Researcher: The target is a YwqK family antitoxin from Devosiaceae, with this sequence: MKPDISGAPDGPFRQVFANGVTAAEGEVCGGRKTGHWRHYFKDGSLQAEGEYRDDAPDGPWIWNRADGGRLQEGTFVEGKQSGLWRRWHAGGALMDEGLYEAGRRVGVWRSFGPGGEPRAEKRYRASPQE

The binder is a nanobody, numbered sequentially along its chain, and it starts as: EVQLVESGGGQVETGGSLRLSCQASGSVSDIRVMAWFRQRPGKEREFVATIFVSDGAPTYGSSVKGRFTISRDNAKSTVYLQMNSLKPEDTAVYYCYATTKRRTSWGQGTQVTVSS

Predicted structure:
Amino acid sequence: MKPDISGAPDGPFRQVFANGVTAAEGEVCGGRKTGHWRHYFKDGSLQAEGEYRDDAPDGPWIWNRADGGRLQEGTFVEGKQSGLWRRWHAGGALMDEGLYEAGRRVGVWRSFGPGGEPRAEKRYRASPQE
Amino acid sequence: EVQLVESGGGQVETGGSLRLSCQASGSVSDIRVMAWFRQRPGKEREFVATIFVSDGAPTYGSSVKGRFTISRDNAKSTVYLQMNSLKPEDTAVYYCYATTKRRTSWGQGTQVTVSS
Repeated sequence: MKPDISGAPDGPFRQVFANGVTAAEGEVCGGRKTGHWRHYFKDGSLQAEGEYRDDAPDGPWIWNRADGGRLQEGTFVEGKQSGLWRRWHAGGALMDEGLYEAGRRVGVWRSFGPGGEPRAEKRYRASPQE
Repeated sequence: EVQLVESGGGQVETGGSLRLSCQASGSVSDIRVMAWFRQRPGKEREFVATIFVSDGAPTYGSSVKGRFTISRDNAKSTVYLQMNSLKPEDTAVYYCYATTKRRTSWGQGTQVTVSS
């Protein structure tokens, strides 16, 4: 869920669901997201968190499933996905993984079934060094 | 909860090297990622390097790639930042960062000063 920060003053920001539970919180500077941000499900559990710098995600981000299990992990560099990115099935088995460079998939991407069985492998352009 | 203590900061000449360390304590088995951020004078805090516990694969910010190396000692819940070819622009407070699935923790920071 994207928080509406238009017109928000500098400093701490919080948006709530209709039931009063925090939906998102973080810092705003100059109408832009900065610092550490957290997103929540309606039951108050953490959905996602990471850093923003000048309205762009910057550094590691994690996402959780509503049941508390792991959903996704990865890193942003200058607002773009970079490095190893992974997602998991609801039961905890790895769903897929692969590398990004500047927001584009590179190298080999692999996907797996809920029991860990291999499903697919797709090769994207090799790194610039290949 | 996880507590983080940085060490290894200090003053060094341009072109020099420093090695930072960050020791995690508390609920260390819950850590999913450890990272370094820095805040240069008058700037927002920015990403420097990340290492996920699950695979040890590092990722770097563009201004430090090729010069800095993050590594982790799995047995000690410690991460290191080897900083080579230091420039005055690297002068900053460097913060250790760790996330579990529930919480994010920051260290108090360690000052790195690179003189010309």

Where does it sit?

Modeller: On a face made largely of strands. The binder's CDR1 and framework surround target Pro60, CDR2 reaches toward target Glu73, Leu84 and Arg86, and CDR3 lies by target His36, Glu49 and Ile62. Every structure and binding effect here is computed, not measured. Each variant is compared with the parent sequence, meaning the best design so far.

Researcher: Are Ser54Leu in CDR2 and Arg103Leu in CDR3 predicted to impair binding?

Modeller: Yes, it is impaired. Binder Ser54 hydrogen-bonds to target Arg86, whereas leucine has no polar side-chain group and only grazes target Arg70 and Arg86. Binder Asp55 also slips off target Leu84. Binder Arg103 has little contact to lose, so the missing hydrogen bond is the likelier cause.

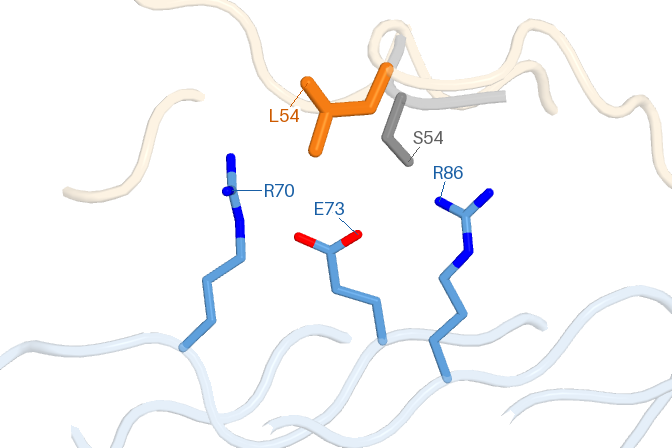
Ser54Leu near target Arg70, Glu73 and Arg86, with the old side chain gray, the new one orange and target residues blue. The close-ups each come from a single predicted structure, whose polar contacts are dashed; the text follows the consensus of the predictions, so the two can differ.

Researcher: Would Thr99Ser and Thr104Val, both in CDR3, hurt how the binder sticks?

Modeller: Yes, they're predicted to hurt. Binder Thr99 rests against target Glu49 and Ile62, which serine, a methyl group smaller, hardly reaches. Valine at binder position 104 still lies against target His36, but lacks the hydroxyl that bonds to His36 and Glu49. Either loss could matter.

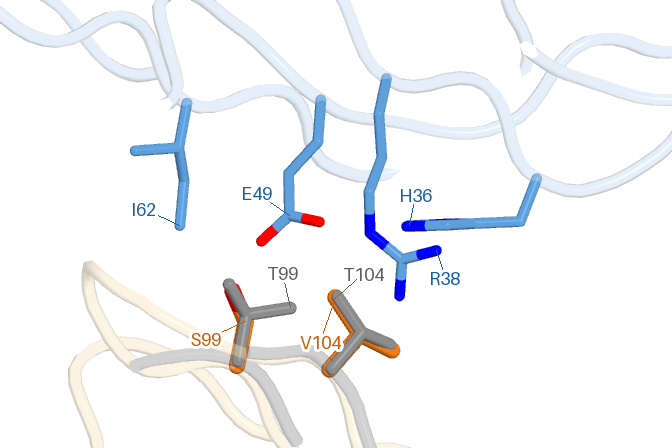
Thr99Ser and Thr104Val beside target His36, Glu49 and Ile62.

Researcher: Is Ala35Tyr in CDR1, with Phe52Asn in CDR2, expected to be affinity-enhancing or affinity-reducing?

Modeller: Expected to be strongly reducing. In the parent sequence both residues touch target Pro60, and binder Phe52 also covers target Glu73 and Gly74. The variant has no reliable placement, so I can only infer that tyrosine crowds the proline or that asparagine loses useful nonpolar surface.

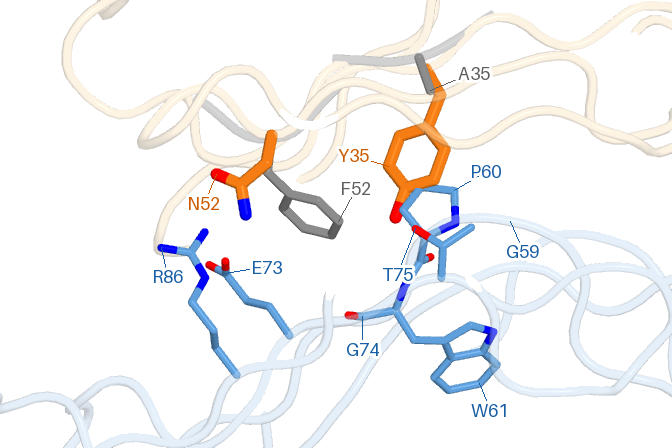
Ala35Tyr and Phe52Asn overlaid on the parent pose, near target Pro60, Glu73 and Gly74.

Researcher: With Arg32Thr in CDR1 and Thr99Ser, is binding tightened or loosened?

Modeller: Greatly loosened, by the look of the prediction. Binder Arg32 stretches along target Ile62 and Arg70, hydrogen-bonds to Asn64 and forms a salt bridge with Glu73. The short, neutral threonine keeps only glancing contacts. Binder Ser99 again falls short of target Glu49 and Ile62, while binder Thr104 loses its bond to that glutamate.

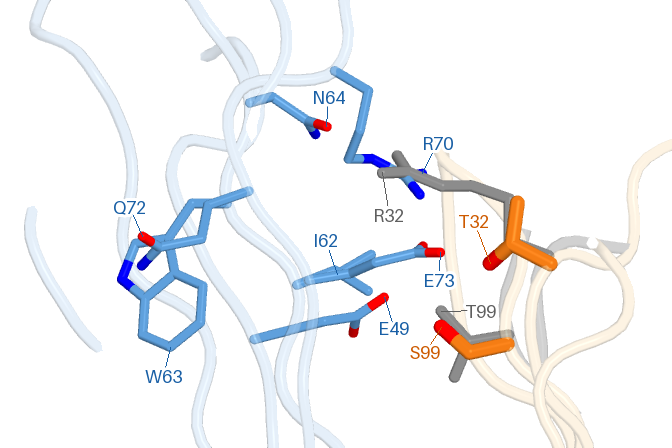
Arg32Thr and Thr99Ser among target Glu49, Ile62, Asn64, Arg70 and Glu73.

Researcher: Do Arg32Asp and Tyr97Asp, the latter in CDR3, impair predicted binding?

Modeller: Yes, severely. No dependable pose emerges. Aspartate cannot reproduce binder Arg32's salt bridge to target Glu73, and at binder position 97 it replaces a ring lying against target His36 and Pro60. Two added negative charges may also suit this glutamate-rich face poorly.

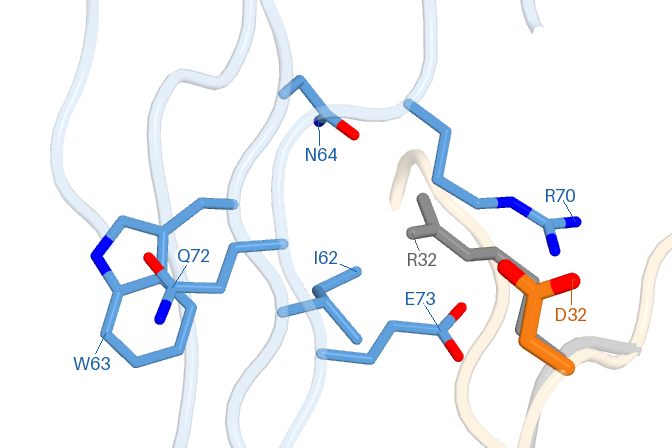
Arg32Asp overlaid on the parent pose, near target Ile62, Asn64, Arg70 and Glu73.

Researcher: Would Ala35Ile with Phe52Tyr hurt binding?

Modeller: Yes, they're predicted to hurt badly. Both original residues meet target Pro60. Isoleucine adds branched bulk there, and tyrosine adds a hydroxyl to the ring. Crowding is plausible, but the variant's position is too uncertain to show it.

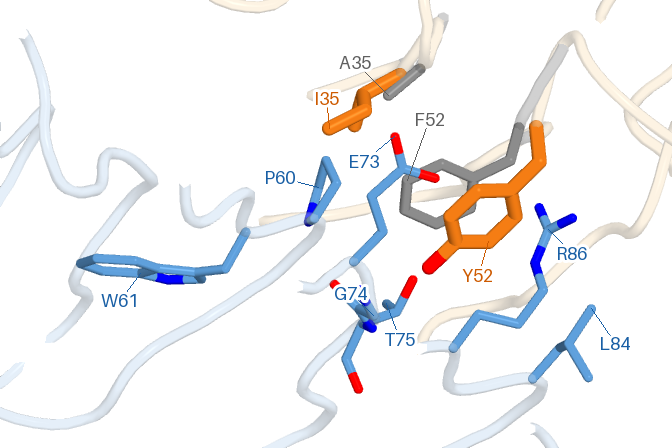
Ala35Ile and Phe52Tyr overlaid on the parent pose, around target Pro60, Glu73 and Gly74.

Researcher: Are Ala57Ser and Pro58Thr, in CDR2, expected to enhance or reduce affinity?

Modeller: Expected to enhance it, so this variant becomes the parent sequence. Binder Ser57 settles against target Leu84, which alanine only brushes, while binder Asp55 gives up its packing there. Neither residue at binder position 58 holds a lasting contact. Removing proline may let the loop sit differently, but the contacts alone don't explain the gain.

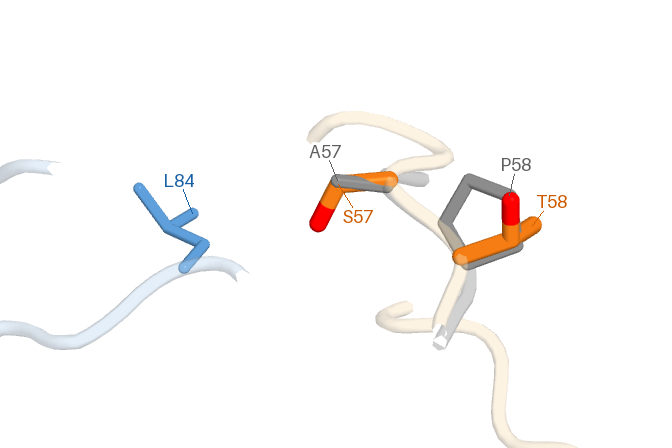
Ala57Ser and Pro58Thr near target Leu84.

Researcher: With Phe52Tyr and, in CDR3, Arg102Glu, is binding tightened or loosened?

Modeller: Seemingly neither in the prediction, and the parent sequence stays. Binder Tyr52 keeps the ring against target Glu73 and Gly74, adding hydrogen bonds to Thr75 and the Gly74 backbone. Binder position 102 just skims target Leu46 with either charge. Since tyrosine is tolerated here, Ala35Ile becomes the likelier culprit in the earlier pair, although the parent sequence differs.

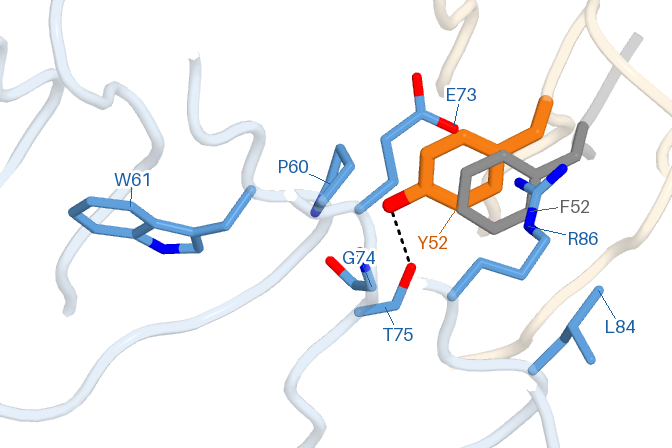
Phe52Tyr beside target Glu73, Gly74 and Thr75.

Researcher: Do Asp55Ser in CDR2 and Arg102Met impair binding?

Modeller: No, they improve predicted binding, and both join the parent sequence. Their own contacts are faint: binder position 55 goes from grazing target Leu84 to grazing Leu84 and Arg86, and position 102 from grazing target Leu46 to grazing Leu46 and Glu49. The gain may come through their neighbours, as binder Ser54 adds a backbone hydrogen bond to target Arg86 and binder Lys101 nestles against target Gly68. Neither replacement can be credited alone.

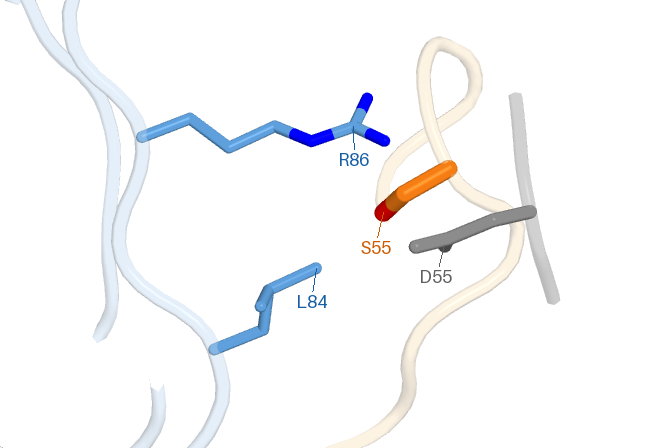
Asp55Ser near target Leu84 and Arg86.

Researcher: Would Thr50Gln in CDR2, with Tyr97Ser, hurt the binder's hold?

Modeller: Yes, the predicted harm is large. Binder Thr50 fits against target Pro60 and Thr75, and binder Tyr97 against target His36 and Pro60. The variant finds no convincing pose. Glutamine may be too long for its space, or serine too small to stand in for the ring.

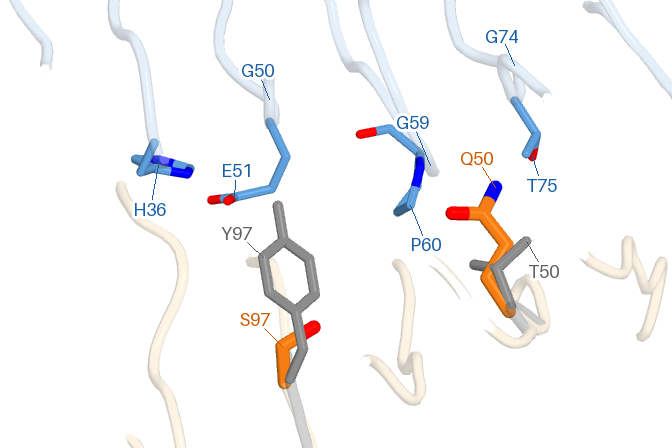
Thr50Gln and Tyr97Ser overlaid on the parent pose, near target His36, Pro60 and Thr75.

Researcher: Are Arg32Gln and Ser54Pro expected to be affinity-enhancing or affinity-reducing?

Modeller: Expected to be sharply reducing. Binder Gln32 trades arginine's contacts, including the salt bridge, for a hydrogen bond to target Arg70. Proline has neither a hydroxyl nor a backbone NH, and binder Ser54's bonds to target Glu73 and Arg86 vanish. Farther off, binder Tyr97 leaves target His36, and binder Lys101 no longer rests on target Gly68.

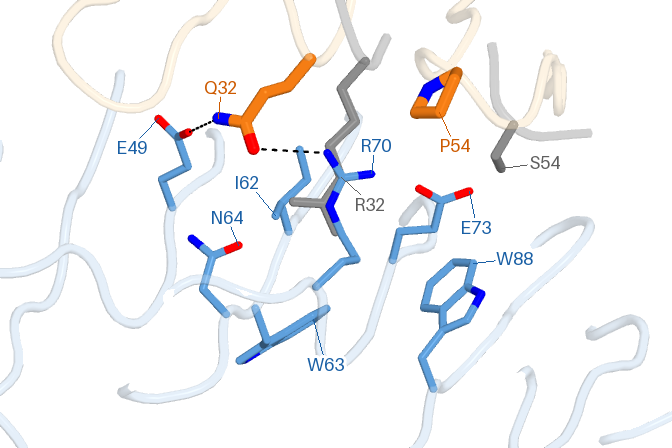
Arg32Gln and Ser54Pro with target Ile62, Asn64, Arg70 and Glu73.

Researcher: With Arg32Lys and, in CDR3, Thr100Lys, is binding tightened or loosened?

Modeller: Much loosened, going by the model. Binder Lys32 stays near the like charge of target Arg70 but loses the contacts with Ile62, Asn64 and Glu73. That suggests arginine's reach and broad hydrogen-bonding tip matter beyond its charge. Binder position 100 makes little contact either way, though it could still contribute. Binder Ala35 and Tyr97 also come away from target Pro60 and His36, respectively.

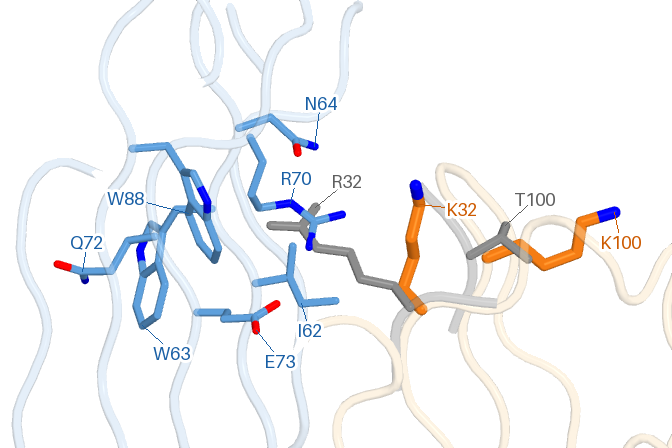
Arg32Lys and Thr100Lys near target Ile62, Asn64, Arg70 and Glu73.

Researcher: Do Ala35Gly and Ser55Gly impair binding in the model?

Modeller: Yes, heavily. Without its methyl group, binder position 35 loses target Pro60, and binder Thr50 and Phe52 lose it too. Binder Arg32 leaves target Ile62, while a new contact between binder Phe37 and target Asp58 evidently doesn't compensate. Binder Gly55 gives up only light touches on target Leu84 and Arg86, so I suspect the disrupted packing around the proline, though either glycine could add unwanted flexibility.

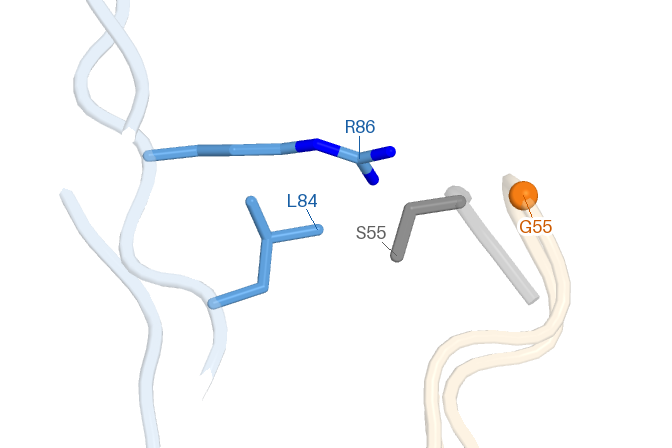
Ser55Gly beside target Leu84 and Arg86.

Researcher: Would Ser54Asp and Ser57Pro hurt binding?

Modeller: Yes, they're predicted to hurt. Binder Asp54 forms a salt bridge with target Arg86, but loses serine's hydrogen bonds, including the one to target Glu73, which would repel an aspartate. Binder Pro57 keeps the contact with target Leu84. Binder Phe52 exchanges target Pro60 for Leu84, and binder Arg32 loses target Ile62 and Asn64, suggesting the fit shifts.

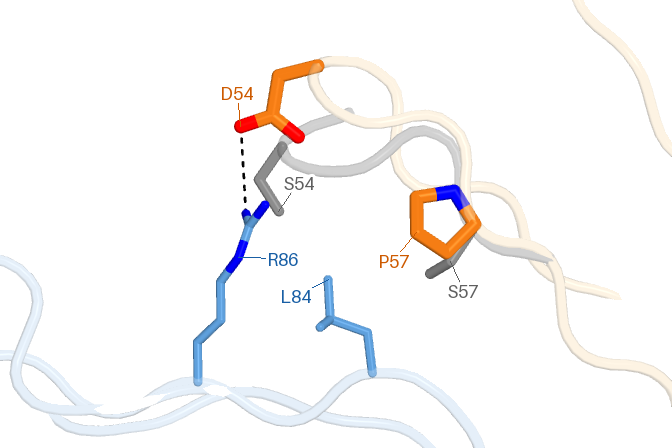
Ser54Asp and Ser57Pro near target Leu84 and Arg86, with the parent binder overlaid on the new pose.

Researcher: Is Arg32Asp with Phe52Leu expected to enhance or reduce affinity?

Modeller: Expected to reduce it. Binder Asp32 pairs with target Arg70 but forfeits Ile62, Asn64 and Glu73. Binder Leu52 touches target Leu84 instead of Pro60, Glu73 and Gly74, and binder Lys101 lets go of target Gly68. The new salt bridge may soften the loss compared with other Arg32 variants, but their accompanying replacements differ.

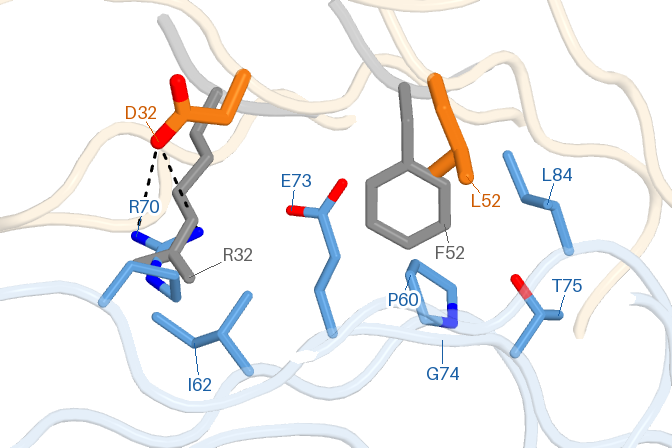
Arg32Asp and Phe52Leu among target Pro60, Arg70, Glu73 and Leu84.

Researcher: Which design comes out best overall?

Modeller: The one carrying Asp55Ser, Ala57Ser, Pro58Thr and Arg102Met. It is predicted to bind far better than the starting design, with a confidently modelled interface: EVQLVESGGGQVETGGSLRLSCQASGSVSDIRVMAWFRQRPGKEREFVATIFVSSGSTTYGSSVKGRFTISRDNAKSTVYLQMNSLKPEDTAVYYCYATTKMRTSWGQGTQVTVSS

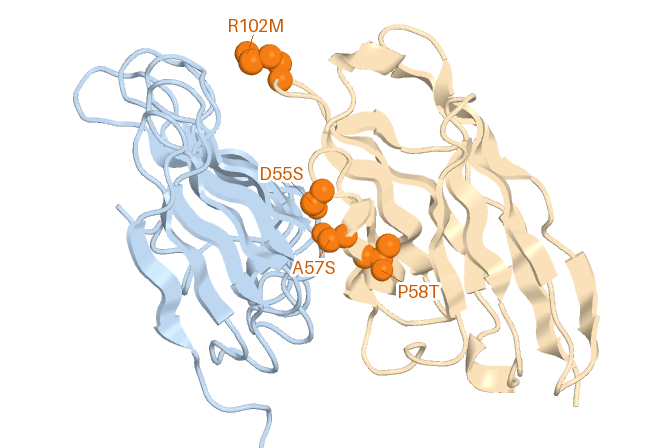
The final complex, with the target pale blue, the binder pale orange and side chains that differ from the start as orange spheres.

Researcher: What does this target want from a binder?

Modeller: The predictions favor a close fit around target Pro60, with the binder offering a small alanine at 35, a compact threonine at 50 and aromatic rings at 52 and 97. Framework Phe37 and Phe47 of the binder complete that surround, though they go untested. Around it, the predictions favor binder Arg32 spanning target Ile62, Asn64 and Glu73, binder Ser54 bonding to target Glu73 and Arg86, and binder Thr99 and Thr104 meeting target Glu49, Ile62 and His36.

Because replacements come in pairs, each preference is an inference. The models argue against enlarging or shrinking binder position 35, replacing Arg32 even with lysine, removing the hydroxyls at 54 and 104, or trading existing contacts for a lone salt bridge. The predicted gains come from neutral residues at the binder's lightly engaged loop positions, 55, 57, 58 and 102, with the central side chains left intact.